# A nanobody against methylated-DNA--[protein]-cysteine S-methyltransferase

The starting design was a nanobody (VHH) that lay against a largely helical patch of its target, a methylated-DNA--[protein]-cysteine S-methyltransferase from Acholeplasmataceae. All structures and outcomes here were computed rather than measured, and real binding may differ.

Target sequence: MLYYDLYTYKSWQFLILASDFGLRSIDLYDNQDLSSYMKLDIKTRVFKDALNDYFKGIPFPSDLKLDLLGTDFQKKVWQALLTIPFGKTRSYKDIAQAIGSPKAYQAVGNAVGKNPILVCVPCHRIITADGHLGGFSSDIQLKIELLNLEGSSFI

Starting nanobody: QVQLVETGGGLVQAGGSLRLSCATSGFIKGANAMGWYRQAPGKERELVASIFLSGLIAYADSVKGRFTISRDNAKNTISLEMNSLKPDDTAVYYCNIKTGGYRGYDNWGQGTQVTVSS

Co-folded model of the target and the binder:
Amino acid sequence: MLYYDLYTYKSWQFLILASDFGLRSIDLYDNQDLSSYMKLDIKTRVFKDALNDYFKGIPFPSDLKLDLLGTDFQKKVWQALLTIPFGKTRSYKDIAQAIGSPKAYQAVGNAVGKNPILVCVPCHRIITADGHLGGFSSDIQLKIELLNLEGSSFI
Amino acid sequence: QVQLVETGGGLVQAGGSLRLSCATSGFIKGANAMGWYRQAPGKERELVASIFLSGLIAYADSVKGRFTISRDNAKNTISLEMNSLKPDDTAVYYCNIKTGGYRGYDNWGQGTQVTVSS
């Protein structure tokens, strides 16, 4: 069973999905069908509050339970993303090195793009080695907003 | 502020074994990642092995099957068992902990030399 809630920040709406095991997804809401999900505040409140606190400049708690579903490689990439501190950035090369596959740049980029938990798993903290914003296939304005909120430097 | 002290390095013949240990000044439970990196002369620092917060372990391809990382939360230690050592394993080995929370930073030890003679 998946539980849902919606969270609005400026012009962005986020769909929060939680399982009984933890936070499953945060994605941009664009009127997806929610009929298979349950609205039950006690199942989603801790995650909605964490997201709200994040937009106030408070990092996500490190002990927040995440329910990451993916391949072993994808999970390694997402776990490496979670090691990037609030207000800091890394490159795809840094992530490839952190998972022991230093030449796997394209595969790392693919896994970063498949991040199931926007904001919390901080794919927005990936920029190019020379400091350029790079790609953010979902919403480049959201990436800029998150980096500015965190006080990160980029070109 | 976490201090890290590596021990167990030294000179060993090819095919031999070493066990590295890293004592930490703080609790390692809840760290976002912890592990071992190495740097050979003239090369960039590279991952050897890492334990992520979830318990997922990553190894460098070059050490898979030969090295084993473990942690002891009660003793606040991180260990690397290195078997079937090769001359290419010669490097300074560094313990690393990536802390979470408001000030999540990389924490590095001073390093311990491992030299594998042929």

Numbering is sequential along each chain and follows no antibody scheme. Target residues are always identified as such, and all others belong to the nanobody.

CDR2 supplied much of the packing, with F52 against target Q79, A80 and T83, L56 against target K75 and K76, and A58 against target K76 and I99. In CDR1, N32 hydrogen-bonded to the backbone of target L82. In CDR3, K98 met target T83 and Y102 met target P59.

The framework also took part. E44 formed a salt bridge with target K93 and a hydrogen bond with target Q97, while L47 rested on target I99 and G100. K64 sat near the like charge of target K76.

Each candidate was made from the best design so far, called the reference, and compared with it.

## S54H and Y102W

S54 in CDR2 grazed target Q79, and Y102 in CDR3 leaned on target P59. Replacing them with histidine and tryptophan was predicted to impair binding, so the starting design remained the reference. The candidate had no reliable pose. Either larger side chain may have been hard to accommodate.

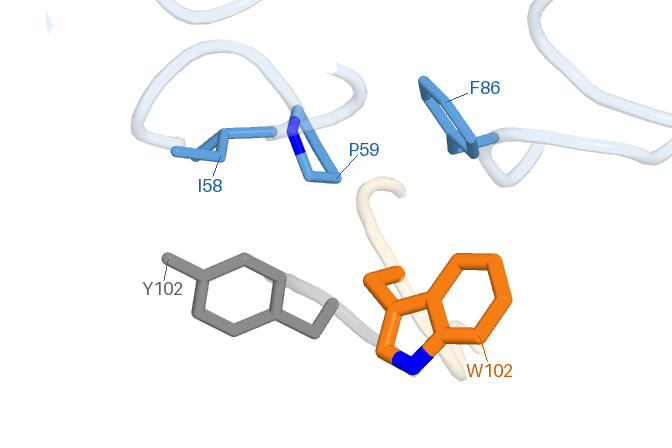
Y102W is shown near target I58, P59 and F86, with the old side chain gray, the new one orange and target residues blue. Only one of the repeated predictions is pictured each time, with dashes for its possible hydrogen bonds; the discussion ignores those that don't recur across predictions.

## L53T and Y59N

Both CDR2 residues made only light contact, L53 with target S62 and Q79, and Y59 with target I99 and G100. The modelled interaction stayed about the same, and the pair was not kept.

The smaller polar residues brushed the same partners, suggesting that neither original side chain was essential. Elsewhere, the nanobody's G100 gained a backbone-to-backbone hydrogen bond with target F86, and A58 lost its packing against target K76.

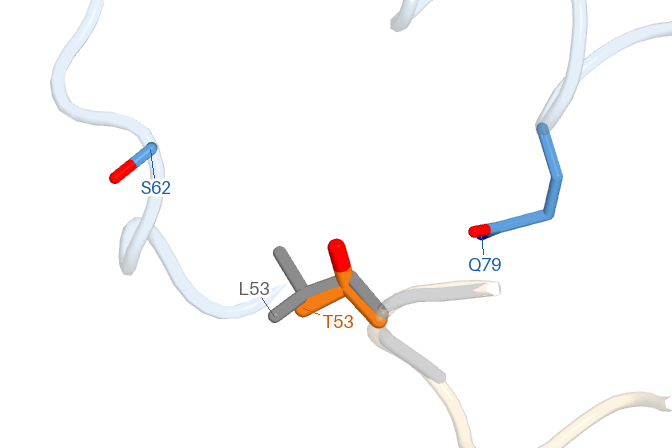
L53T is shown beside target S62 and Q79.

## I57E and G100V

I57 in CDR2 just reached target K76, while G100 in CDR3 had no steady partner. With glutamate and valine in their places, the candidate was superior by the score and became the reference.

V100 packed against target T83 and P85, whereas E57 still only skimmed target K76. S54 settled against target Q79, and K64 was no longer close to target K76. The contacts of A58 with target K76 and Y102 with target P59 were lost. Valine's added nonpolar contact was a plausible source of the gain, but the two replacements were not tested separately.

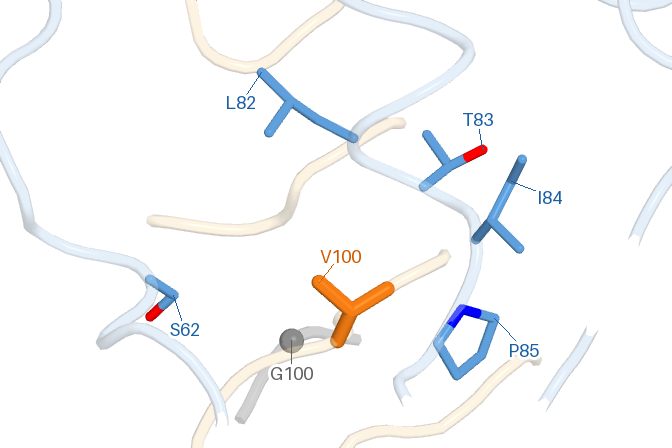
G100V is shown with target S62, L82, T83, I84 and P85.

## F52H and G101L

In the reference, F52 in CDR2 covered target Q79 and A80, and G101 in CDR3 made no lasting contact. The modelled interaction got far weaker with these replacements, and both were dropped.

No dependable pose emerged. Histidine is smaller and more polar than phenylalanine and may have covered the helix poorly, although losing a flexible glycine could also have disturbed CDR3.

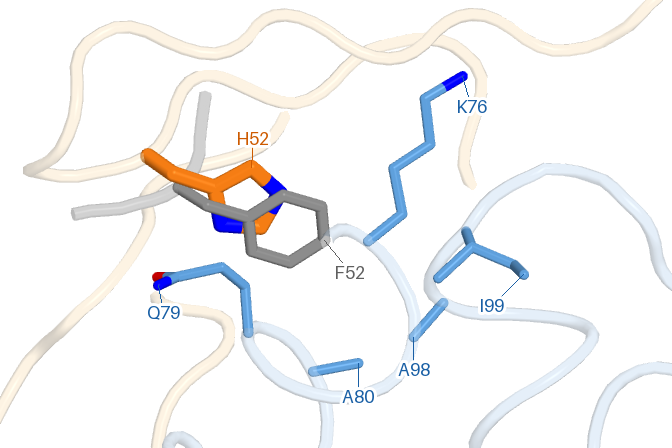
F52H is laid onto the earlier design's pose, near target Q79, A80 and I99.

## N32D and Y59F

N32 in CDR1 bonded to the backbone of target L82 and packed against target T83. Y59 in CDR2 lightly touched target I99 and G100. This candidate was far inferior by the score and was set aside.

It could not be placed with confidence. Asparagine's amide can donate a hydrogen bond to a backbone carbonyl and charged aspartate cannot, which offered a likely explanation, though an effect of Y59F was not excluded.

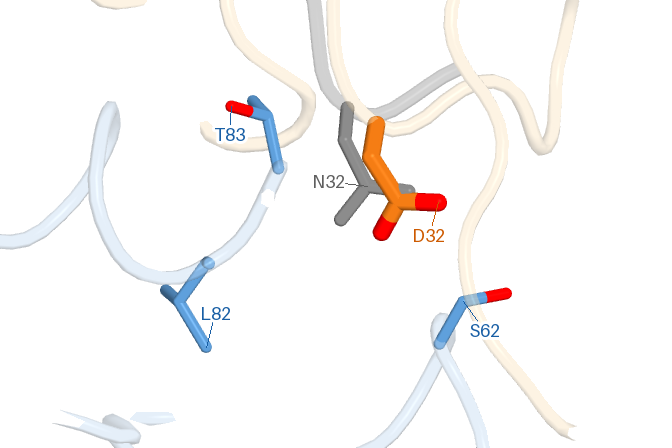
N32D is shown with target S62, L82 and T83.

## G104F

G104 in CDR3 had no stable contact with the target. Phenylalanine here was predicted to improve binding and was carried into the new reference.

F104 found no steady partner either, and the only contact gained was the return of K64 to the vicinity of target K76. The contacts therefore did not explain the improvement. An effect on the shape of CDR3 was one possibility.

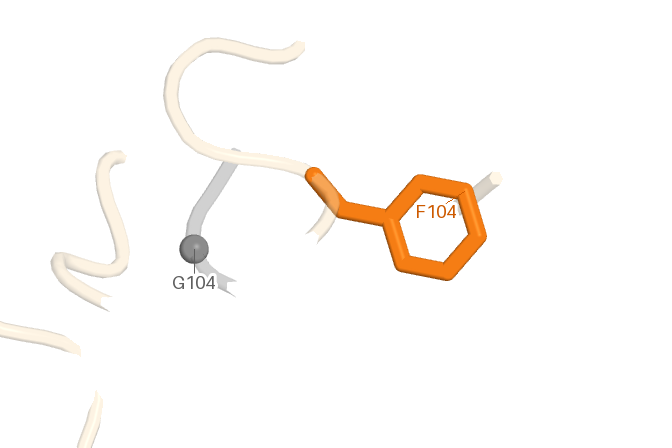
G104F is shown with the old binder laid onto the new pose and no target residue close enough to draw.

## N32Q and Y105T

N32 in CDR1 held its bond to target L82. In this reference, Y105 in CDR3 hydrogen-bonded to the backbone of target T83 and lay against target T83 and P85. Replacing both weakened the modelled interaction, so the reference stood.

Q32 touched target L82 and T83 without the hydrogen bond, and T105 had no consistent contact, although F104 now reached target P85. Glutamine may have been too long to align its amide, and threonine too short to stand in for tyrosine.

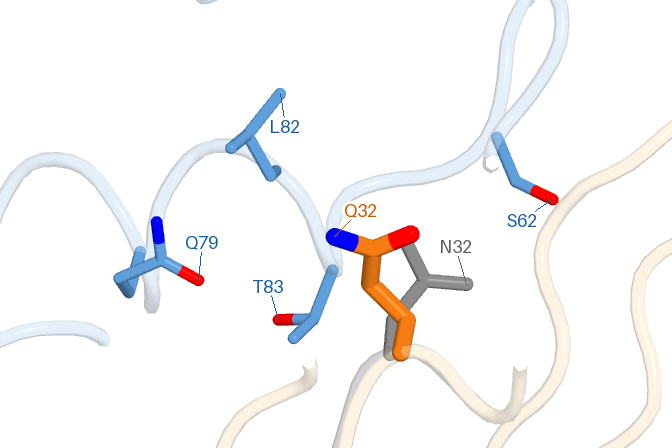
N32Q is shown among target S62, Q79, L82 and T83.

## K98I

K98 in CDR3 by now made only glancing contact with target T83. Exchanging it for isoleucine was predicted to impair binding greatly, and the candidate was not adopted.

Its placement was uncertain, leaving no contacts to explain the result. Removing a positive charge and adding a branch near the backbone might have altered the charge balance or the base of the loop.

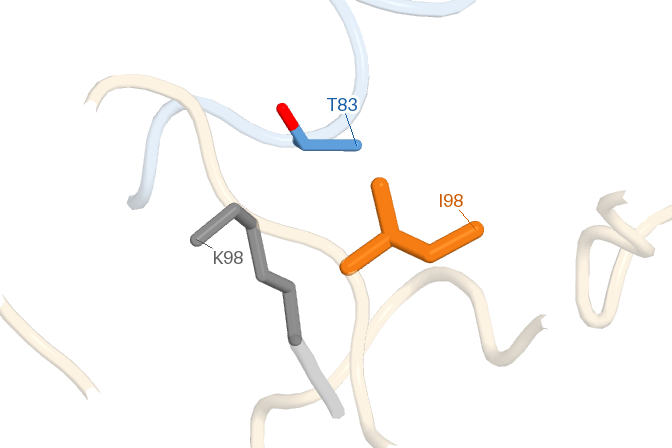
K98I is shown next to target T83.

## S50T

S50 in CDR2 lay just within reach of target A98. Threonine left predicted binding essentially unchanged, and serine was retained. T50 made the same faint contact, so the extra methyl group apparently fitted without adding useful packing.

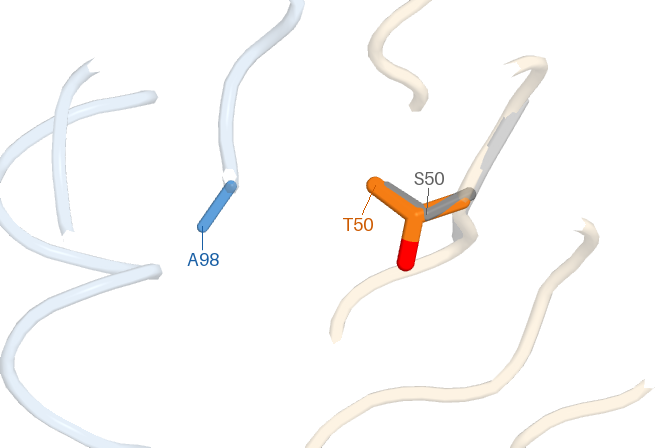
S50T is shown beside target A98.

## L56E

L56 in CDR2 rested against target K75 and K76. With glutamate there, the modelled interaction became much weaker, and leucine stayed.

The candidate had no trustworthy pose despite the opposite charges. Lysine carries its charge at the end of a long hydrocarbon stem, and leucine probably suited those stems better than a carboxylate did.

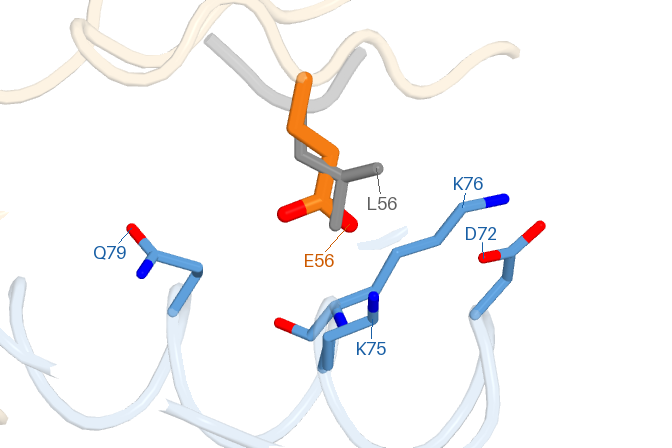
L56E is laid onto the earlier design's pose, with target D72, K75, K76 and Q79.

## L56T

The same leucine, lying on target K75 and K76, was next replaced with threonine. The result was far inferior by the score and was discarded. No clear pose was found. Threonine is uncharged, but it is shorter and more polar than leucine and probably could not supply the same packing.

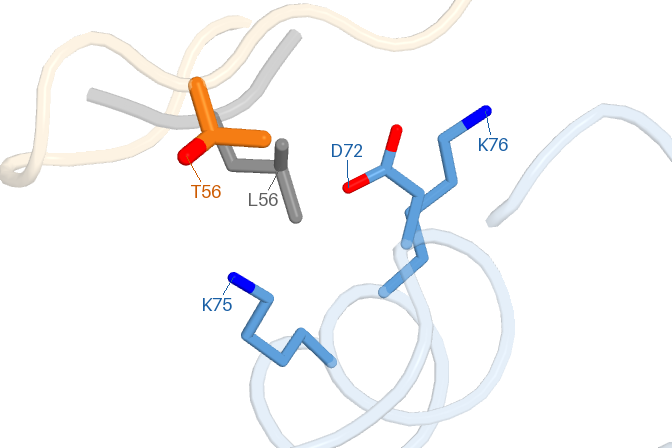
L56T is laid onto the earlier design's pose, beside target D72, K75 and K76.

## L56G

Glycine at position 56 removed the side chain that met target K75 and K76. Predicted binding fell sharply, and the reference was kept.

The pose was again unresolved. Glycine may also have loosened the loop, but the simplest reading of all three single replacements was that this site needed leucine's nonpolar bulk.

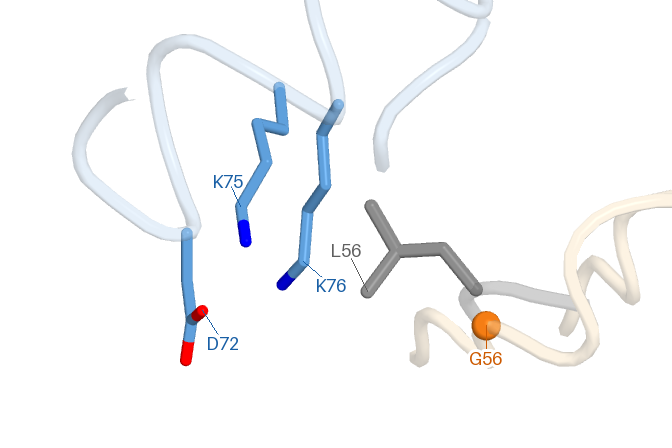
L56G is laid onto the earlier design's pose, near target D72, K75 and K76.

## A58L

A58 in CDR2 set its methyl group against target I99. Leucine made the modelled interaction far weaker and was not retained. The nanobody could no longer be positioned reliably, perhaps because the surfaces already met too closely to admit a larger side chain.

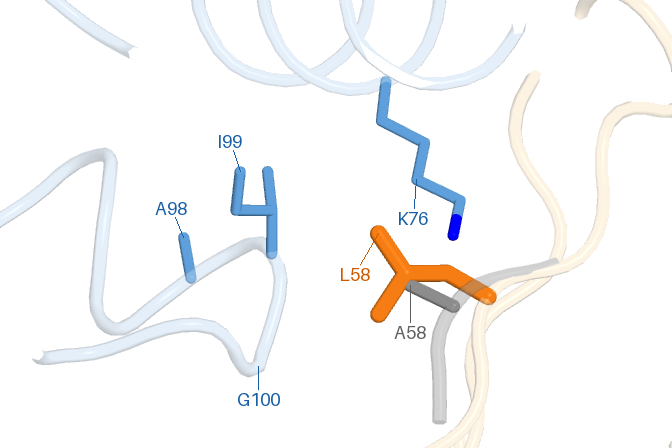
A58L is shown with target K76, A98, I99 and G100.

## G30W and N32K

In CDR1, G30 brushed target S62, while N32 bonded to target L82 and touched target T83. Tryptophan and lysine together were predicted to impair binding severely, and neither was kept.

There was no convincing pose. Lysine was unlikely to reproduce the geometry of asparagine's hydrogen bond, and tryptophan may have crowded the loop, but their effects could not be separated.

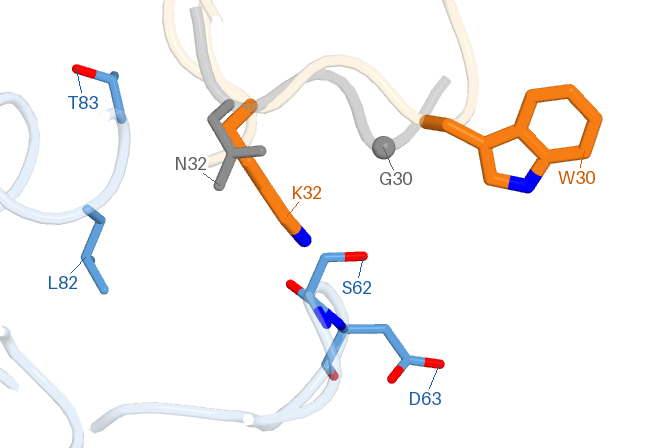
N32K and G30W are laid onto the earlier design's pose, with target S62, D63, L82 and T83.

## F52Y and S54Q

Within CDR2, F52 lay across target Q79, A80 and T83, and S54 also met target Q79. By the score, the candidate with tyrosine and glutamine was far inferior, leaving the reference in place.

Its binding position was poorly defined. Tyrosine's hydroxyl may have lacked room or a polar partner, or the longer glutamine may have crowded target Q79.

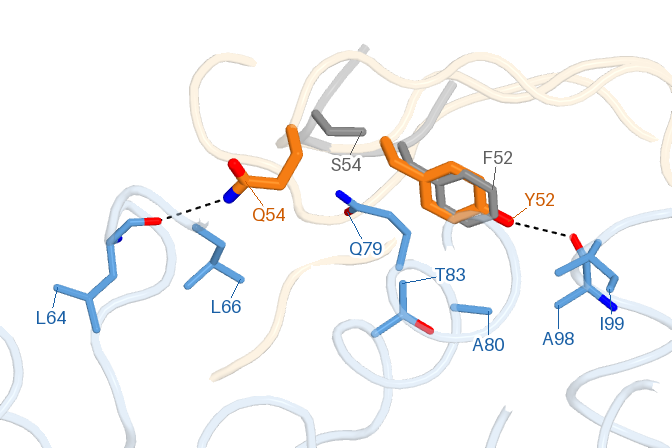
F52Y and S54Q are shown with target residues including Q79, A80 and T83.

## E57I and K98I

E57 in CDR2 grazed target K76, and K98 in CDR3 grazed target T83. Isoleucine was put at both positions, restoring the original residue at 57. The modelled interaction got stronger, and this candidate became the reference.

I98 packed against target T83 and F104 against target P85, while I57 only skimmed target K76. The much poorer K98I candidate had differed from this one only in carrying E57, so position 57 mattered greatly when I98 was present. Its light contact did not reveal why. One possibility was that adding a glutamate and removing a lysine together shifted the charge too far.

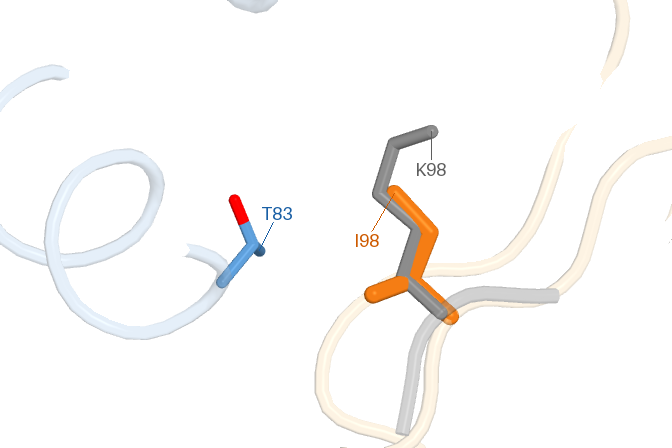
K98I is shown alongside target T83.

## F52Y and L53F

F52 sat on target Q79 and A80, and its CDR2 neighbour L53 lightly touched target S62 and Q79. The two replacements were predicted to impair binding by a wide margin and were dropped.

No reliable pose was obtained. Both candidates containing F52Y had fared badly, which cast suspicion on the hydroxyl, although each also enlarged a neighbouring residue.

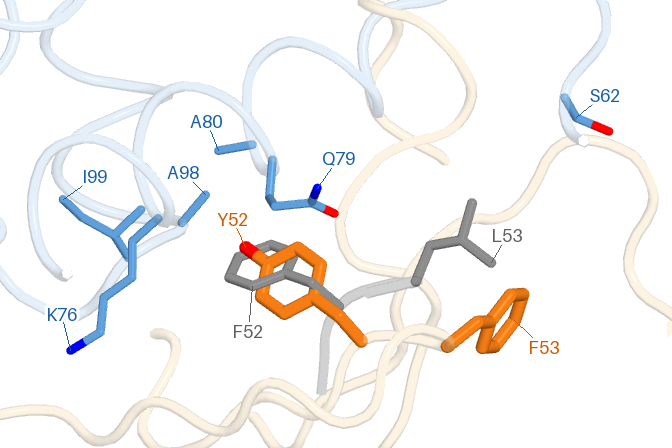
F52Y and L53F are laid onto the earlier design's pose, near target S62, Q79 and A80.

## V100H

V100 in CDR3 nestled against target T83 and P85. Histidine was far inferior by the score, so valine remained.

H100 kept both contacts and added a hydrogen bond to the backbone of target L82, while F52 regained target T83. These contacts did not account for the decline. Partly burying a larger, polar ring may have cost more than the new bond returned.

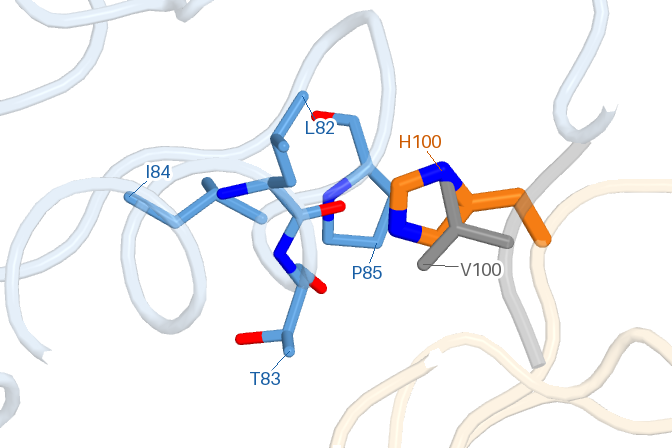
V100H is shown with target L82, T83, I84 and P85.

## The resulting design

The best design was the candidate made with E57I and K98I. It differed from the start by K98I, G100V and G104F, all in CDR3. It was far superior to the start by the score, and its interface was predicted with confidence.

Final nanobody: QVQLVETGGGLVQAGGSLRLSCATSGFIKGANAMGWYRQAPGKERELVASIFLSGLIAYADSVKGRFTISRDNAKNTISLEMNSLKPDDTAVYYCNIITVGYRFYDNWGQGTQVTVSS

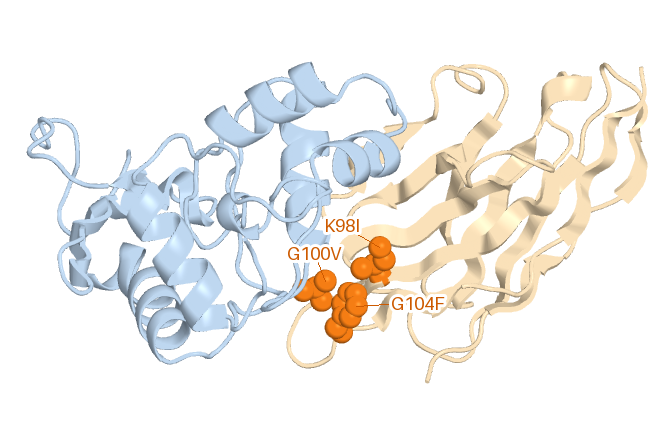
The whole final complex is shown with the target pale blue, the nanobody pale orange and the side chains that differ from the start as orange spheres.

## What this target wants from a binder

The predictions favored nonpolar side chains of well-matched size in CDR2: phenylalanine at 52 over target Q79 and A80, leucine at 56 along target K75 and K76, and a small alanine at 58 against target K76 and I99. In CDR3 they favored hydrophobic cover for target T83 and P85 from I98, V100 and F104, with I98 accompanied by I57.

The preferred designs also kept asparagine at 32, bonded to the backbone of target L82. Framework E44 held target K93 and Q97, and L47 covered target I99 and G100, though neither position was varied.

The clearest things to avoid were an acidic or small residue at 56, a bulky one at 58, histidine at 100, and E57 combined with I98. Replacements of N32, F52 and Y105 were also disfavored, but only paired changes tested them. Modest changes at the lightly contacting positions 50, 53 and 59 could be tolerated, but brought no predicted gain.